# Pairing a minibinder with an aromatic and charged site on a Vibrio OGFr domain

A surface that mixes exposed aromatic rings with charges of both signs poses a double problem. A partner must cover the rings closely enough to displace water, while offering acceptable neighbors to the charged groups around them. The site in this case, on the opioid growth factor receptor (OGFr) conserved domain-containing protein from Vibrio, set phenylalanine, tryptophan and histidine among acidic and basic side chains.

Target sequence: MNVLCRFMLGHHLDHKQRNIEQIWSLDDFWLQHDREYIQWLFPIDTPSKFQPLVPLVCSSTRDYFLTCKVLQKAQRRSLHIMLNFYDMQIKNGAVVPKNKLSIHEQSWLNDDDHSHRCITRIIRSLTLLGQQDLGRQFQEGMLDTAIKYGKTREESLNYWRNAHLL

Starting minibinder, 83 residues: MAIRRYLDGRFVEISEEEARRIVRRMSEAEAREAIRILFHTDLKGYSKAKLREVLERAVRDGRMSRPPDEELRKLLRVLRRAR

Computed backbone of the complex, before any changes:
Amino acid sequence: MNVLCRFMLGHHLDHKQRNIEQIWSLDDFWLQHDREYIQWLFPIDTPSKFQPLVPLVCSSTRDYFLTCKVLQKAQRRSLHIMLNFYDMQIKNGAVVPKNKLSIHEQSWLNDDDHSHRCITRIIRSLTLLGQQDLGRQFQEGMLDTAIKYGKTREESLNYWRNAHLL
Amino acid sequence: MAIRRYLDGRFVEISEEEARRIVRRMSEAEAREAIRILFHTDLKGYSKAKLREVLERAVRDGRMSRPPDEELRKLLRVLRRAR
């Protein structure tokens, strides 16, 4: 079983010597500012020039995810942590704000924010790893929320709209 | 302690108080170098004040305490220059 799958199972460390449970325990401050964890929680198939040490999704990674419920559950738990960080939740099969009156205060709804690249990556990773229904739920909910309540730049919205296109 | 490690034949200790003082004195370049060492990223677009906030929080949360020896040597050189 490859390194990404072993990490998802809690049996391998990231490049900063953290297991997935330590990453799941990051508080909101570190979820905002520690830019190293997102590539391990939501791996994709293209390299980042700033984080070359992170393994990429290959066909073996996809095959394991398609057949292993434990891997799928680990990534779902990571998604719930990110949703909570974005003040979002899954309710009745849809990604929606936890509080419609205060959601506009969230930084990911600003015209420019680092989270915009993270959101693109989450959509793409879920799609690549056989969780495309969940990826579309997330994509649709984040887009709907940003259009209704946010000031997010059209460029970022277009990246989110297209992130599922492999 | 912000740093407590045996390194290169010496016991290195830096208190949280001293680490916070050093972080407050850092130039922007020194802060960016420390960020690259600690987080392997440059946090592009962050102001000097924001970089300081991240580093002060790293001191508080014990995130300076466990780099590998090579990274610790680099960090100590930055801290010495900023002192």

All structures and outcomes described here are computed predictions, with no affinity measurements behind them.

In the starting model, the binder's third helix lay against target F29, W30 and H33, while its second and fourth helices and its loops reached charged target residues, including K16, D34, R35 and E36. Each round altered the parent, meaning the best design so far, and was judged against it.

## 1. D61->E

Lengthening the acid by D61->E, in the third helix, was strongly disfavored by the calculation. Binder D61 had hydrogen-bonded to target W30 while lying near the like charge of target D27. The variant had no reliable bound arrangement, so its contacts could not be read. Glutamate keeps the charge, but its extra methylene may have displaced the carboxylate from the indole or brought the acids closer. The parent was retained.

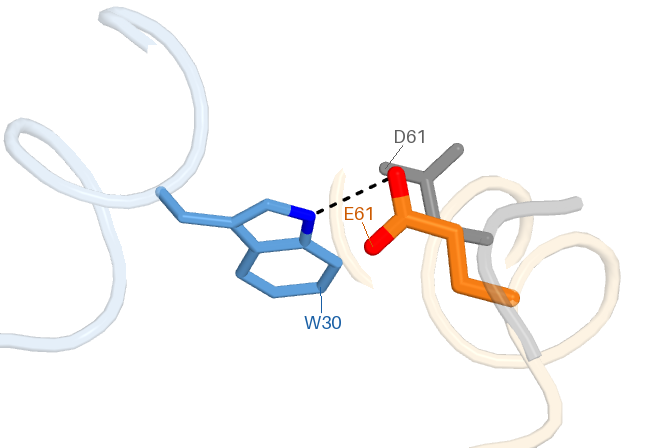
D61->E near target W30, with the old side chain gray, the new one orange and target residues blue, as in all the close-ups. Only one of the repeated predictions is pictured each time, with dashes for its possible hydrogen bonds; the text goes by what most predictions agree on, which may be fewer bonds.

## 2. V54->Y

V54->Y, also in the third helix, was predicted to be deleterious and was discarded. The valine had rested against target W30 and H33, whereas the tyrosine variant could not be placed with confidence. Aromatic rings can stack well, but a phenol probably needed more room than this position offered.

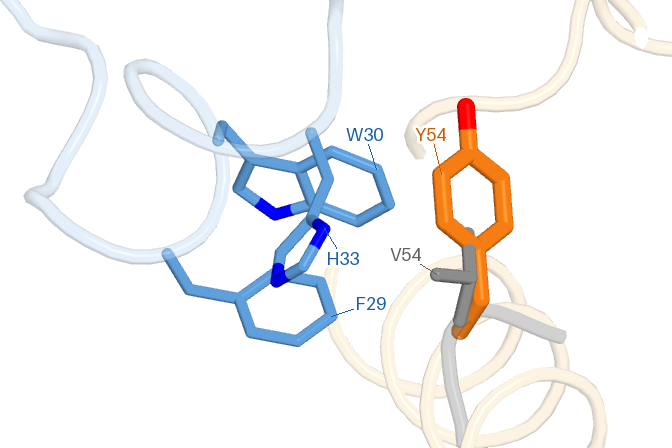
V54->Y beside target F29, W30 and H33.

## 3. E71->W

The predicted effect of E71->W, in the fourth helix, was negative. Binder E71 had formed a salt bridge with target K16, and with tryptophan the binding mode became uncertain. Exchanging a complementary charge for a bulky neutral ring was a plausible cause. E71 stayed.

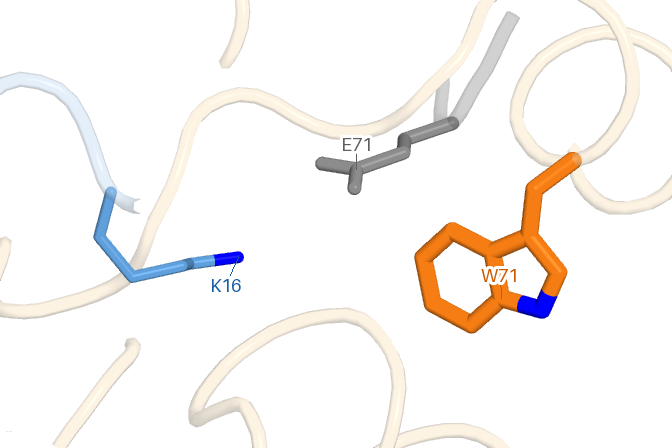
E71->W near target K16, with the variant superimposed on the parent's pose.

## 4. E53->D

The calculation disfavored E53->D, in the third helix, and the parent stood. The glutamate had lain against target F29; the variant yielded no dependable complex. Charged side chains can make nonpolar contact through their methylenes, and aspartate may have been too short to do so here.

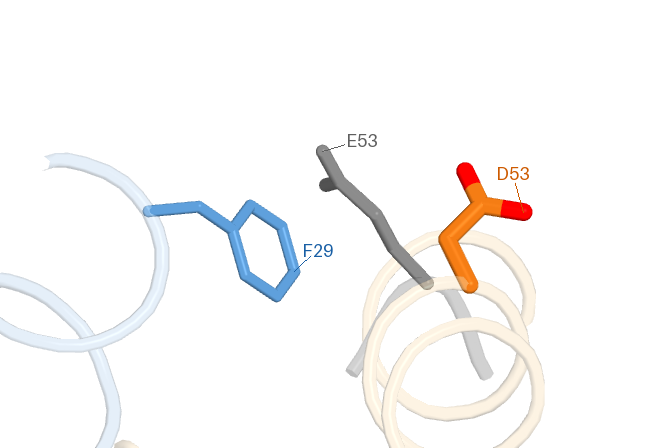
E53->D beside target F29.

## 5. E53->S

E53->S was predicted to be deleterious and was likewise dropped. No trustworthy pose showed whether serine could replace the contact with target F29. Since one replacement kept the charge and the other removed it, their shared loss of reach was the simpler explanation for both results.

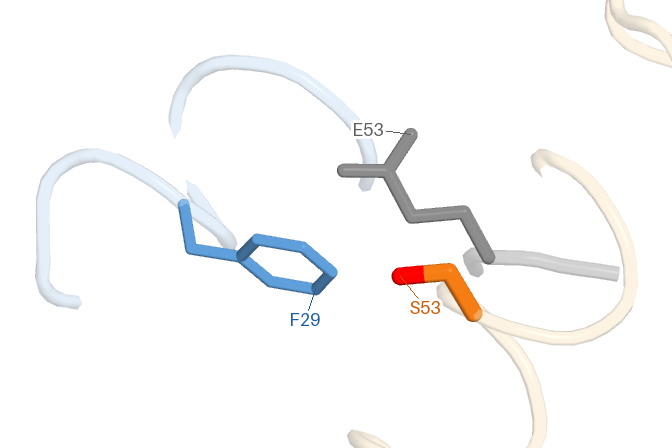
E53->S beside target F29.

## 6. L38->W and Y46->Q

Together, L38->W in the second helix and Y46->Q in the following loop had a negative predicted effect, and neither was kept. Binder L38 had made a backbone hydrogen bond to target K16, while Y46 had both touched and hydrogen-bonded to target H33 and R35. The variant's placement was unresolved. Glutamine can form hydrogen bonds but lacks tyrosine's broad ring, and tryptophan may have added unwelcome bulk; either could have been responsible.

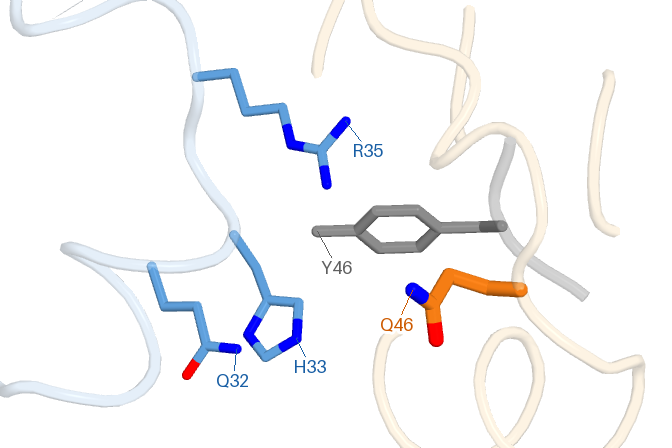
Y46->Q among target Q32, H33 and R35.

## 7. R57->N

R57->N, in the third helix, was predicted to be strongly deleterious. Binder R57 had addressed both aspects of the site, forming a salt bridge with target D27 and lying against target F29 and W30. The variant gave no convincing complex, presumably because a short, neutral amide could serve neither role. The arginine remained.

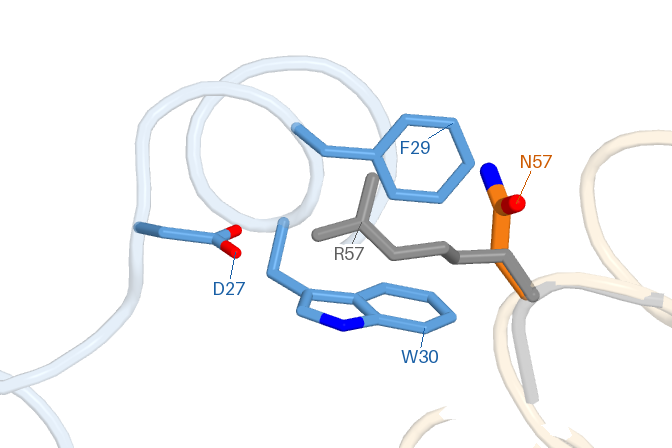
R57->N near target D27, F29 and W30, with the variant overlaid on the parent's pose.

## 8. K50->T

K50->T, early in the third helix, was strongly disfavored by the calculation and set aside. Binder K50 had only grazed target H33, yet the threonine variant lacked a reliable pose. That slight contact did not explain so large an effect.

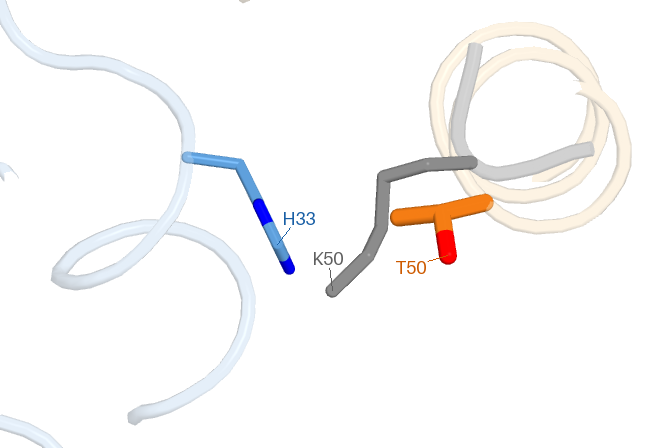
K50->T near target H33.

## 9. T41->D

T41->D, in the loop after the second helix, was predicted to be beneficial. Threonine had scarcely reached target R35, whereas aspartate settled against it. A carboxylate beside a guanidinium suggested an electrostatic gain, although no salt bridge was seen at this stage. Binder H40 lost its backbone hydrogen bond to target E36, apparently an affordable cost. This variant became the parent.

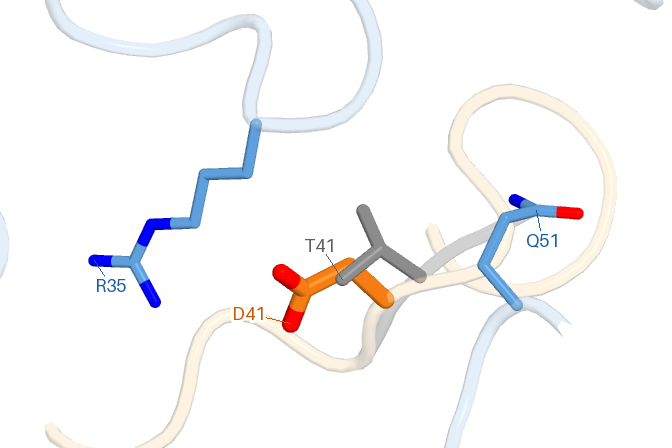
T41->D with target R35 and Q51.

## 10. K44->I and K50->R

The predicted effect of combining K44->I, in the same loop, with K50->R was negative. Binder K44 had brushed target R35, and isoleucine made no consistent target contact. R50 only skimmed target Q32 and H33, much as lysine had skimmed H33. Such marginal contacts neither explained the result nor singled out one change, and both lysines were retained.

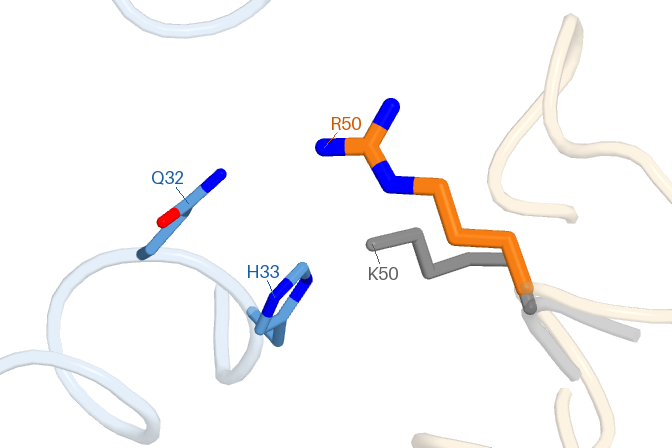
K50->R near target Q32 and H33.

## 11. R66->Q

R66->Q, in the loop after the third helix, was strongly favored by the calculation. Binder R66 had held a positive charge close to target R18. Glutamine made only glancing contact with target K16 and R18, so the gain probably came from relieving repulsion at this basic patch. Q66 joined D41 in the parent.

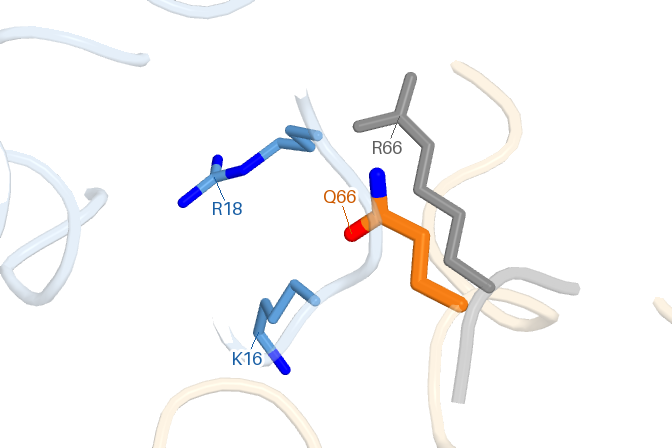
R66->Q near target K16 and R18.

## 12. L38->E and K50->P

L38->E with K50->P was predicted to be strongly deleterious, and the pair was rejected. In the parent, the L38 backbone had bonded to target K16 and K50 had lightly touched target H33; the variant had no well-defined binding mode. An acid near K16 might seem complementary, but proline lacks a backbone amide hydrogen and could have distorted the third helix. Neither change was examined alone.

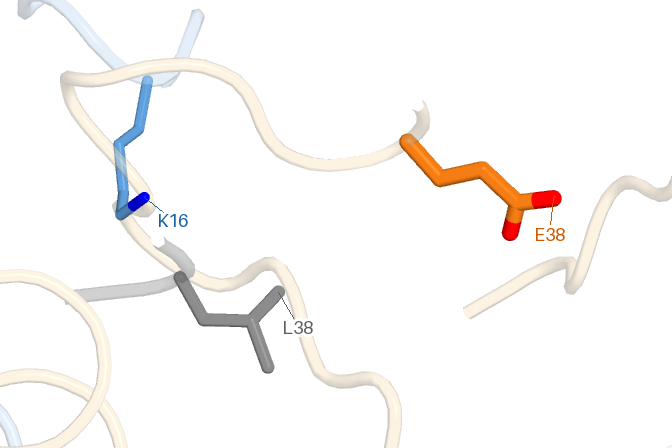
L38->E near target K16, with the variant superimposed on the parent's pose.

## 13. L43->R and V54->I

The loop change L43->R, made with V54->I, had a positive predicted effect, and both entered the parent. Binder R43 kept leucine's contact with target R35 and added a hydrogen bond to the backbone of target H33, though it brought like charges together. I54 preserved valine's contacts with target W30 and H33 and extended to F29, suggesting room for one more carbon where tyrosine had been disfavored.

Nearby, binder F39 gained contact with target D34, and binder Y46 regained a hydrogen bond to target R35, while D41 ceased to rest against that arginine. The benefit could not be divided between the two changes.

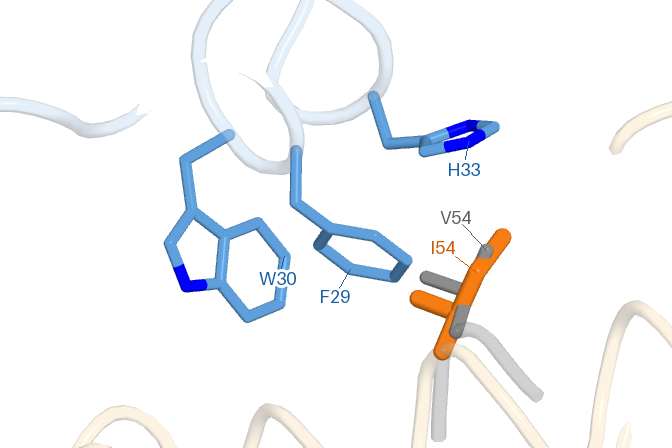
V54->I beside target F29, W30 and H33.

## 14. Y46->D and A58->L

The calculation strongly disfavored Y46->D combined with A58->L, and the parent was unchanged. Binder Y46 had lain against target H33 and hydrogen-bonded to target R35, while A58, in the third helix, had sat against target W30. The variant could not be positioned reliably. Aspartate offered a charge suited to R35 but gave up the ring, and leucine may have crowded the indole. Either or both could have mattered.

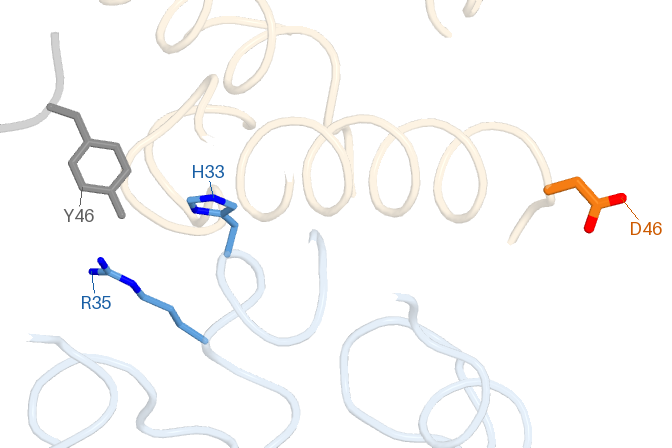
Y46->D near target H33 and R35, with the variant overlaid on the parent's pose.

## 15. R57->I

The predicted effect of R57->I was strongly negative, so arginine stayed. The parent's salt bridge to target D27 and contacts with F29 and W30 gave way to an uncertain complex. With both polar asparagine and nonpolar isoleucine disfavored, this position appeared to depend on a long side chain ending in a positive charge.

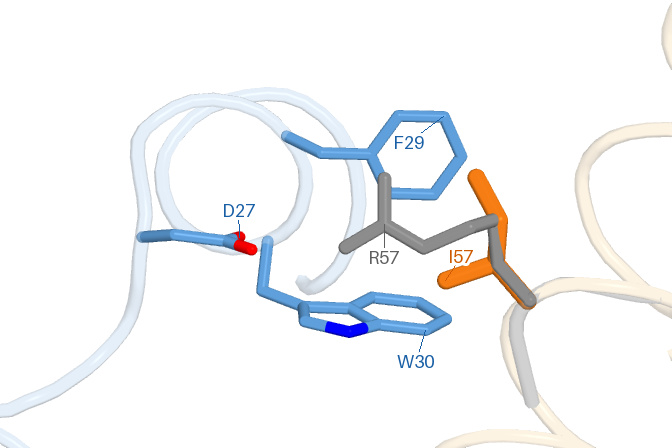
R57->I near target D27, F29 and W30, with the variant placed in the parent's pose.

## 16. K50->H

K50->H was predicted to be strongly deleterious and was not adopted. Lysine had again made only faint contact with target H33, and the histidine variant had no dependable pose. Every variant replacing K50 had been disfavored, including two single changes, but the contacts did not reveal why.

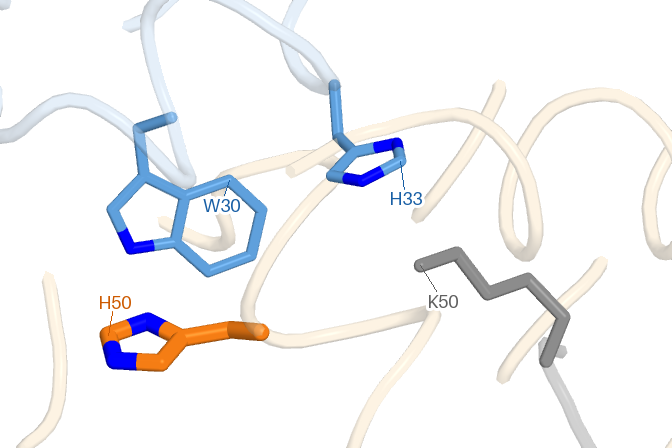
K50->H near target W30 and H33, with the variant superimposed on the parent's pose.

## The resulting design and the site's preferences

The best design was that of round 13, carrying T41->D, L43->R, V54->I and R66->Q. The calculation strongly favored it over the starting design and modelled its interface with confidence.

Final sequence: MAIRRYLDGRFVEISEEEARRIVRRMSEAEAREAIRILFHDDRKGYSKAKLREILERAVRDGRMSQPPDEELRKLLRVLRRAR

In this model, binder D41 formed a salt bridge with target R35, and Q66 rested against target K16. The starting interactions of binder H40 and E71 with K16 were no longer evident.

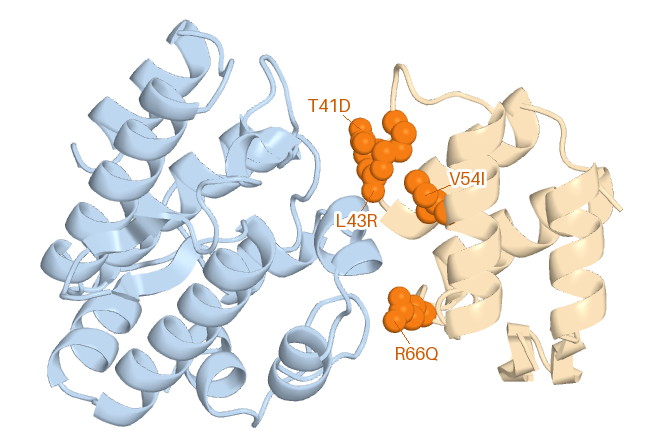
The whole final complex, with the target pale blue, the binder pale orange and side chains that differ from the start as orange spheres.

The predictions favored a closely fitted cover for target F29, W30 and H33. On the binder this meant a medium-sized aliphatic residue at 54, the reach of glutamate at 53, and arginine at 57 to span the rings and pair with target D27. Aspartate at 61, hydrogen-bonded to W30, was much preferred to glutamate. Binder F39, A58 and R63 completed the cover of W30, with R63 also pairing with target D34, although their individual contributions were untested.

Around the rings, the predictions favored an acid at binder position 41, facing target R35, and a neutral polar residue at 66, near target K16 and R18. Binder R43 and Y46 supplied hydrogen bonds around target H33 and R35, but their support came only from paired changes. The calculations argued against a positive charge at 66, shorter side chains at 53 or 57, large aromatics at 54 or 71, and replacing K50, however peripheral it looked.